The target was a bacterial plasmid stabilization protein, or a domain of one, with the sequence: MGAYEVGFGSAAVEKNFAKELSRLDRCALLRIKEAIASLGDEPRPKGKKMKALRPPIRVFAFLAQYRIRVGDYRILYDVDDEHRRVVLLALRRRSEKTYR

The starting design was a 63-residue minibinder: QPPPSGGYNLASPRYRRMVRRRFRRALREAERRGAAGGEEGEERVRSLRALLLFLELYAEHAQ

A model of the two together, with the target as the first chain:
Amino acid sequence: MGAYEVGFGSAAVEKNFAKELSRLDRCALLRIKEAIASLGDEPRPKGKKMKALRPPIRVFAFLAQYRIRVGDYRILYDVDDEHRRVVLLALRRRSEKTYR
Amino acid sequence: QPPPSGGYNLASPRYRRMVRRRFRRALREAERRGAAGGEEGEERVRSLRALLLFLELYAEHAQ
Repeated sequence: MGAYEVGFGSAAVEKNFAKELSRLDRCALLRIKEAIASLGDEPRPKGKKMKALRPPIRVFAFLAQYRIRVGDYRILYDVDDEHRRVVLLALRRRSEKTYR
Repeated sequence: QPPPSGGYNLASPRYRRMVRRRFRRALREAERRGAAGGEEGEERVRSLRALLLFLELYAEHAQ
């Protein structure tokens, strides 16, 4: 039951998401797609892979209030309960800078 | 705040068709530039192809 619509927050978000998607192999791409689709069924999944961000992370004009972890990546997003939407904001690689 | 109506609903076949058309048009333009677009142009081609693949995979999930 997909209670929430899932989409990108803006055209700028789409462009940046596309850039990160282009760095994934097919297996990672499928896992990211599955994770995004699952947010439509449950926008605040339980478990250690989900975190409410405090403070929220700014992405363009948006505030990402949540993130979910998928392998080496995390998906930053917001939830608009009034309109029943998951607003995708960023796809980012974990810990690349701290690779020491 | 994102707009309220379903312009960005990945589960919608109509939305995916519309977005796919836009991205395919952009991809054809980027490919026509080819090497003349340099590294930035090549990255754009890869990005557009990746997003189109993502939309295809999402469509399989939605069915």

The site combined a target strand, at Glu5 to Phe8, with helical surfaces running from Glu14 to Ser22 and from Leu29 to Ala37. The binder laid its N-terminal loop along the strand and its second helix across the helical surfaces, while its first helix reached target Glu14. All structures and effects on binding described here were calculated, not measured. Each mutant was made from and compared with the baseline, the best design up to that point.

## R24E

The substitution R24E was predicted to improve binding greatly, and the mutant became the baseline. Position 24, in the binder's first helix, made no persistent target contact as either arginine or glutamate. Elsewhere, binder Glu43 lost its packing against target Lys19, so the contacts did not explain the gain. A glutamate may have eased charge repulsion within this arginine-rich helix.

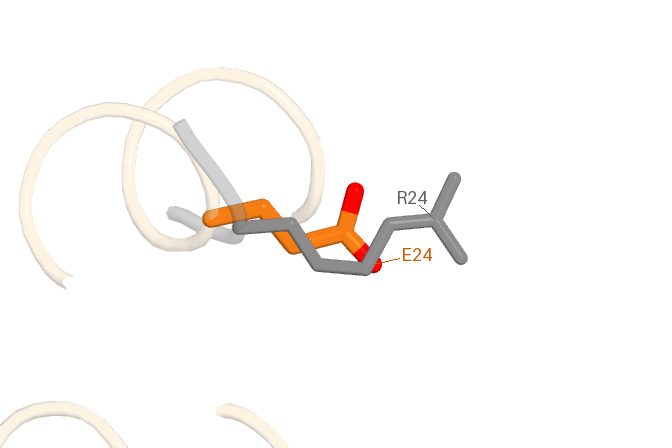
R24E, with the old side chain in gray and the new in orange; target residues, blue in other close-ups, are too distant to be drawn. Only one of the repeated predictions is pictured each time, with dashes for its possible hydrogen bonds; the text follows the consensus of the predictions, so the two can differ.

## F23R

F23R was expected to reduce affinity and was not kept. From the first helix, Phe23 had rested against target Glu14 and Ala18. The arginine gave up that packing for a salt bridge with Glu14, while binder Arg22 lost its own bridge to the same residue and binder Leu10 lost contact with target Phe8. The new ion pair apparently just replaced an existing one, at the cost of nonpolar contact.

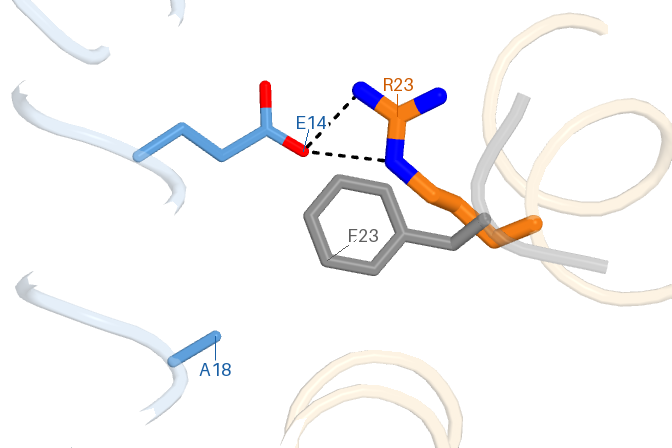
F23R, shown with target Glu14 and Ala18.

## E43F

The calculation strongly disfavored E43F. Glu43, early in the second helix, had formed a salt bridge with target Lys19. With phenylalanine there, the binder adopted a different pose, in which the ring lay against target Glu5, Val6, Gly7 and Arg85. A large hydrophobic group at this polar position may have encouraged a competing, poorer arrangement.

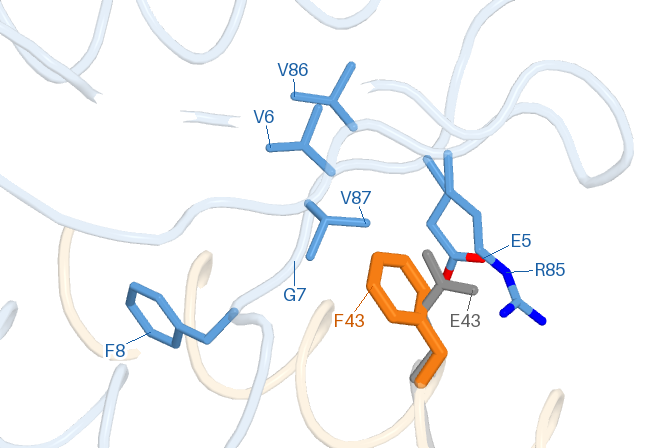
E43F, with the old binder superimposed on the new pose, beside target Glu5 to Phe8 and Arg85 to Val87.

## A50L

A50L was predicted to destabilize the complex severely. The methyl group of Ala50 had fitted against target Leu21 and Ser22, whereas the leucine mutant could not be placed reliably on the target. The second helix probably approached too closely here to leave room for a larger, branched side chain.

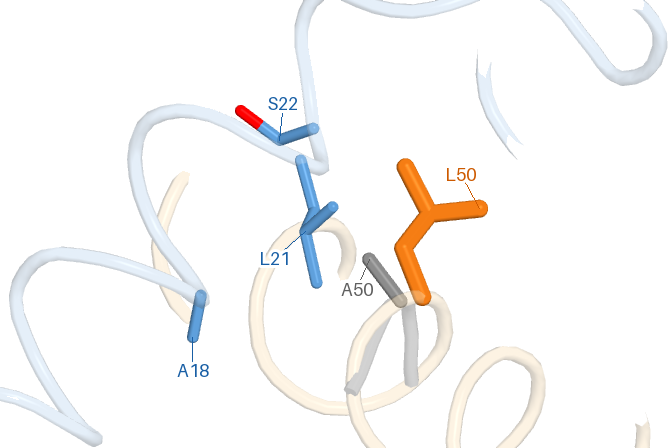
A50L, shown with target Ala18, Leu21 and Ser22.

## G41L

G41L was expected to enhance affinity, and it joined R24E in the baseline. Neither residue at this second-helix position held a steady contact with the target. Elsewhere, binder Tyr8 gained a main-chain hydrogen bond with target Phe8, along with packing against target Ala11 and a hydrogen bond to its backbone, while binder Phe23 lost contact with target Glu14. Leucine favors helices far more than glycine does, so the benefit may have arisen indirectly from a firmer helix.

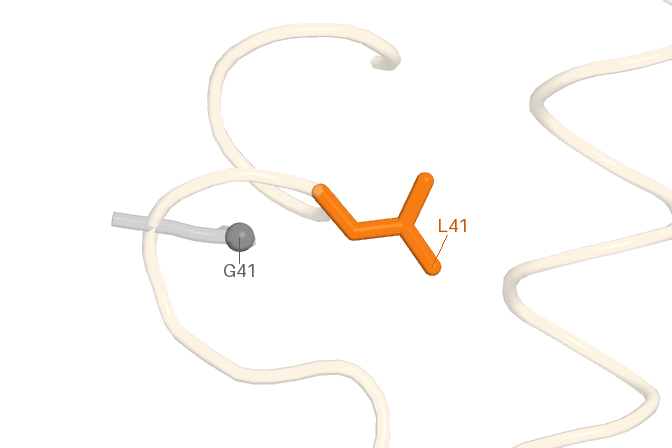
G41L, with no target residue near enough to be drawn.

## L57W

L57W left predicted affinity about the same, and the baseline stood. Leu57, late in the second helix, had contacted target Leu29, Leu30 and Lys33; the larger indole reached Lys33, Glu34 and Ala37. Binder Leu53 also lost contact with target Leu29, and binder Glu43 switched its salt bridge from target Lys19 to target Arg23. The new contacts seemed only to offset those surrendered.

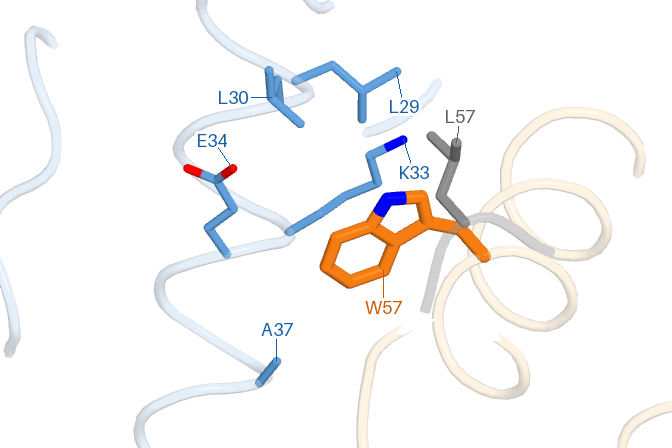
L57W, shown with target Leu29, Leu30, Lys33, Glu34 and Ala37.

## A62M

The calculation was indifferent to A62M. Ala62, in the binder's C-terminal tail, had no lasting target contact, while methionine extended to target Met1. Chain ends are often mobile, which may explain why a contact between them added too little to displace the baseline.

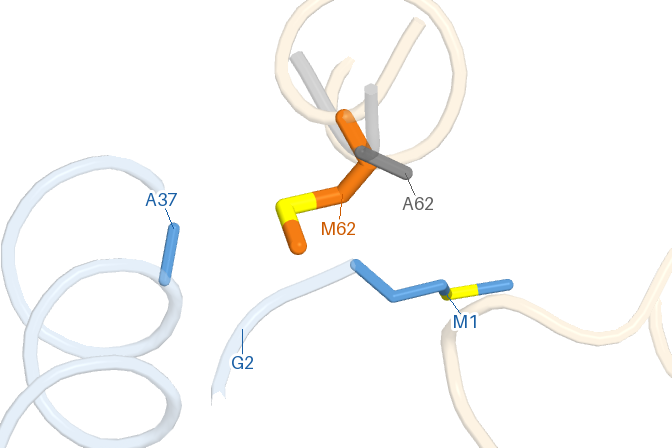
A62M, shown with target Met1, Gly2 and Ala37.

## L10V

L10V was predicted neither to improve nor to impair binding appreciably. In the N-terminal loop, Leu10 had shared a main-chain hydrogen bond with target Val6 and lain against Val6, Gly7 and Phe8. The shorter valine lost only the Gly7 contact, and evidently preserved enough of this hydrophobic patch. Leucine remained in the baseline.

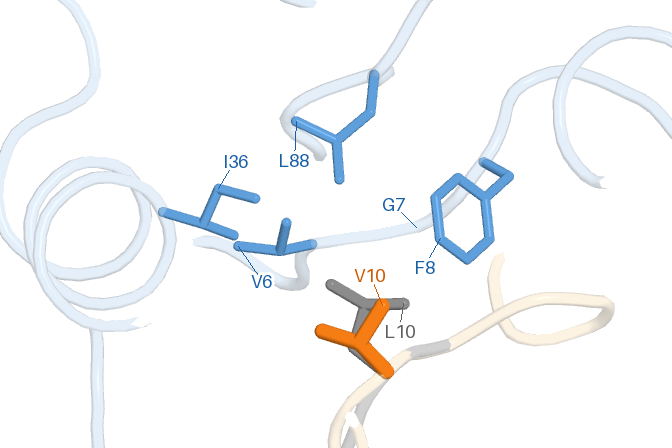
L10V, shown with target Val6, Gly7, Phe8, Ile36 and Leu88.

## L10F

L10F was expected to leave affinity essentially unchanged. Phenylalanine retained the leucine's interactions and reached farther, to target Ile36 and Leu88, but binder Tyr8 lost its main-chain hydrogen bond with target Phe8. Deeper packing may have been balanced by poorer backbone pairing. Position 10 thus accepted nonpolar side chains both smaller and larger than leucine.

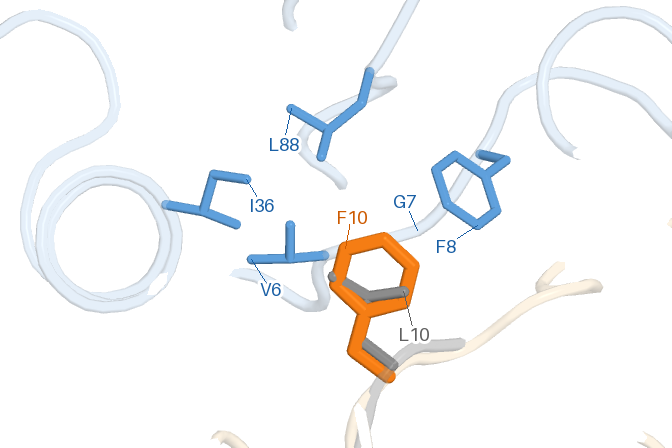
L10F, shown with target Val6, Gly7, Phe8, Ile36 and Leu88.

## G7A

G7A made little difference to the predicted stability of the complex. Gly7, in the binder's N-terminal loop, had only grazed target Phe8, and alanine made no consistent contact. The loop apparently did not depend on the backbone freedom of glycine here.

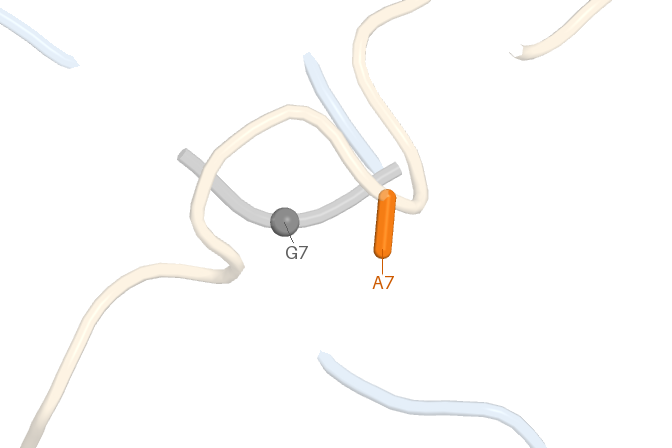
G7A, with the old binder superimposed on the new pose and no target residue near enough to be drawn.

## H61R

H61R was neither favored nor disfavored by the calculation. At the end of the second helix, His61 had brushed target Lys33 and Glu34. Arginine lay against target Glu34 and Ala37 and formed salt bridges with Glu34 and Asp41. Such peripheral ion pairs may barely repay the cost of desolvating the charges and ordering a long side chain.

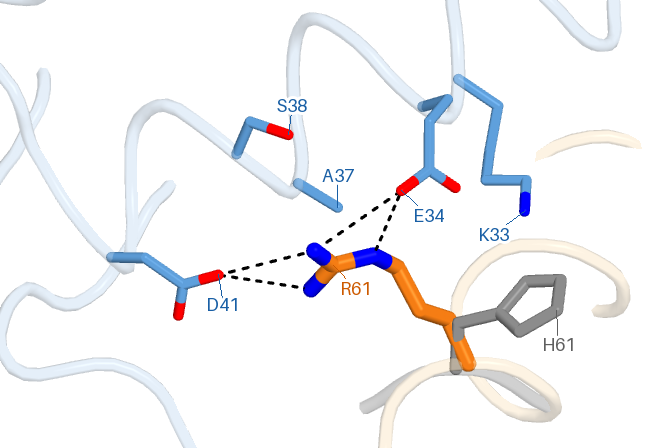
H61R, shown with target Lys33, Glu34, Ala37, Ser38 and Asp41.

## L51F

L51F was predicted to impair binding greatly. Leu51, in the middle of the second helix, had nestled against target Phe8, Glu14 and Ala18, and phenylalanine met the same residues. However, binder Tyr8 lost its packing against target Ser10 and Ala11 and its hydrogen bond to the Ala11 backbone. The bulkier ring may have crowded the neighboring loop, and new contacts from binder Pro3 to target Arg85 and binder Phe54 to target Phe8 did not compensate.

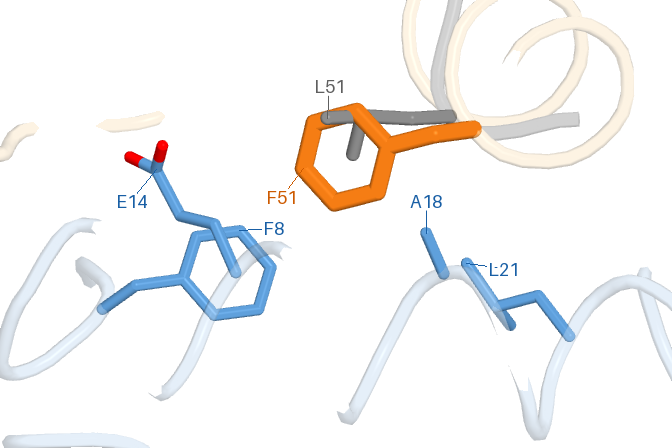
L51F, shown with target Phe8, Glu14, Ala18 and Leu21.

## G7Q

No appreciable change in affinity was expected from G7Q. The glycine's marginal contact with target Phe8 disappeared, and the glutamine amide found no steady partner on the target. Together with the alanine mutant, this suggested that a side chain at binder position 7 had little part in recognition.

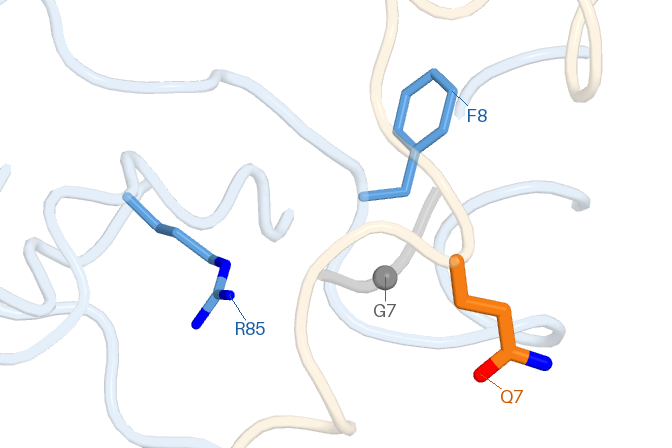
G7Q, shown with target Phe8 and Arg85.

## H61N

H61N left predicted binding much as it was. In place of the histidine's glancing contacts with target Lys33 and Glu34, asparagine packed against Lys33 and hydrogen-bonded to it. As with arginine at this position, a better-defined polar contact brought no clear advantage, perhaps because water competed for the same groups.

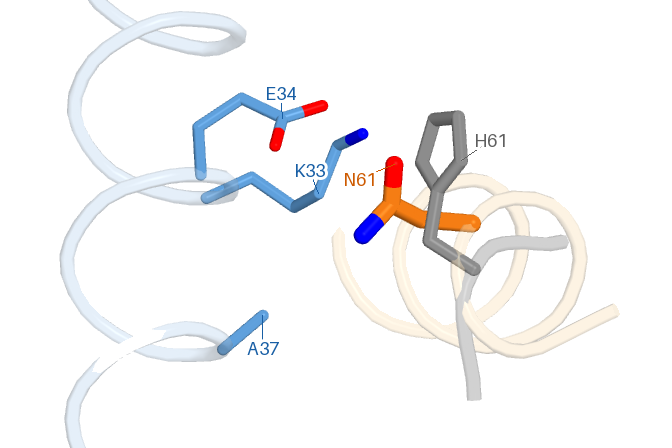
H61N, shown with target Lys33, Glu34 and Ala37.

## E43Q

E43Q was roughly neutral in the calculation. Glutamine lost the salt bridge to target Lys19 but still lay against that residue, and it added a hydrogen bond to target Ser22. The charge therefore seemed dispensable, which suggested that the large penalty for E43F owed more to the aromatic ring than to the missing ion pair.

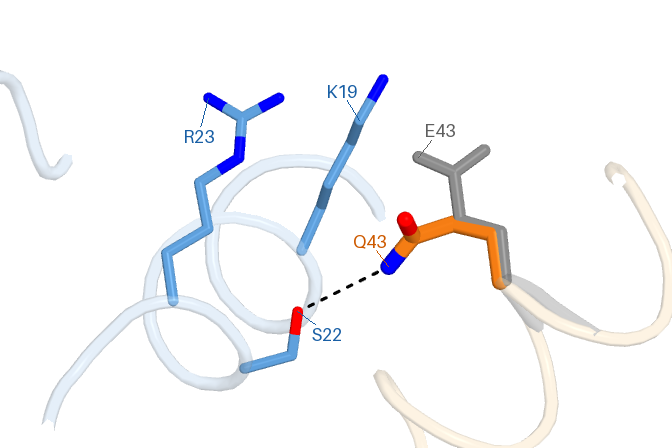
E43Q, shown with target Lys19, Ser22 and Arg23.

## L51N

L51N was expected to reduce affinity sharply. Leucine had covered target Phe8, Glu14 and Ala18, but with asparagine no dependable binding arrangement emerged. A small polar amide would be poorly satisfied against this largely nonpolar patch. Alongside L51F, the result implied that position 51 required a suitable shape as well as hydrophobicity.

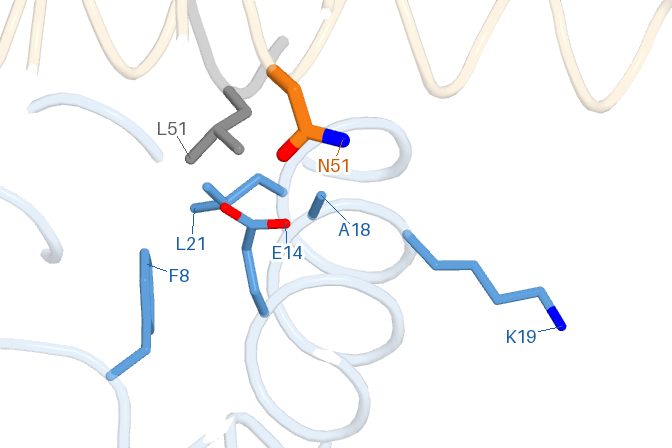
L51N, superimposed on the earlier design's pose, with target Phe8, Glu14, Ala18, Lys19 and Leu21.

## A62Q

A62Q was predicted neither to stabilize nor to destabilize the complex noticeably. Where alanine had made no steady contact, glutamine just reached target Ala37. Like methionine before it, the longer side chain probably sat too far out on the tail to matter.

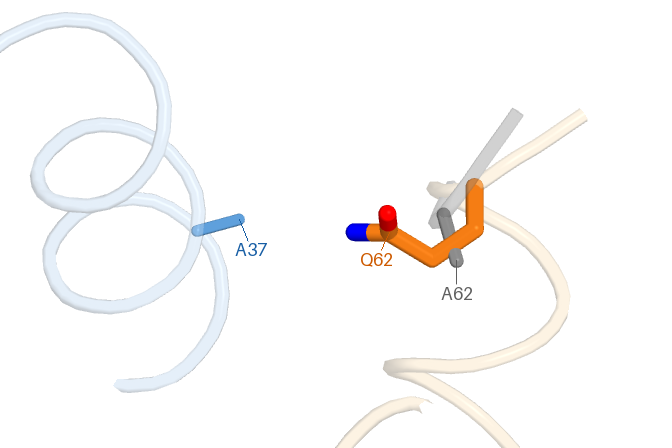
A62Q, shown with target Ala37.

## The final design and the target's preferences

The best design carried R24E and G41L, had a confidently modelled interface, and was predicted to bind far better than the start: QPPPSGGYNLASPRYRRMVRRRFERALREAERRGAAGGEELEERVRSLRALLLFLELYAEHAQ

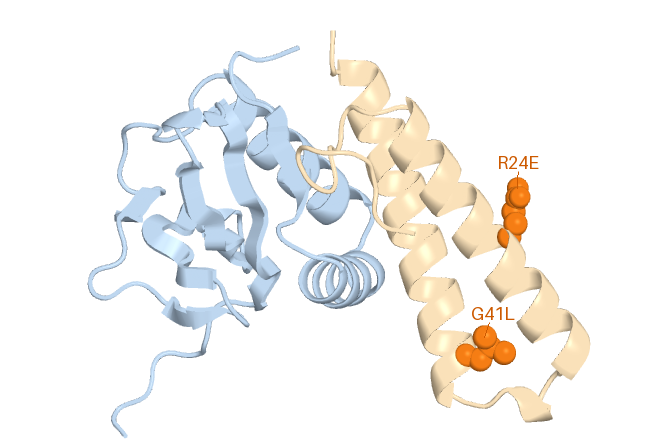
The final complex, with the target in pale blue, the binder in pale orange and the side chains that differ from the start as orange spheres.

The predictions favored a closely fitted, largely nonpolar face on the binder's second helix. Its most sensitive tested positions called for a small side chain at 50, against target Leu21 and Ser22, and an aliphatic leucine at 51, against target Phe8, Glu14 and Ala18. Binder Leu53, Phe54, Leu57 and Tyr58 extended this face along the target helix from Leu29 to Ala37, although only position 57 was varied, and it tolerated tryptophan.

Beside that face, binder Tyr8 and Leu10 paired their backbones with target Phe8 and Val6, and position 10 accepted hydrophobic residues of several sizes. At the polar margin, binder Tyr15 and Arg22 engaged target Glu14, while either glutamate or glutamine at 43 suited target Lys19.

The calculation disfavored added bulk at 50, phenylalanine or asparagine at 51, an aromatic ring at 43 and arginine in place of Phe23, and it gave no clear reward for substitutions at 7, 61 or 62. It favored keeping the central fit intact while placing glutamate at 24 and leucine at 41, positions without steady target contact that plausibly supported the binder's own helices.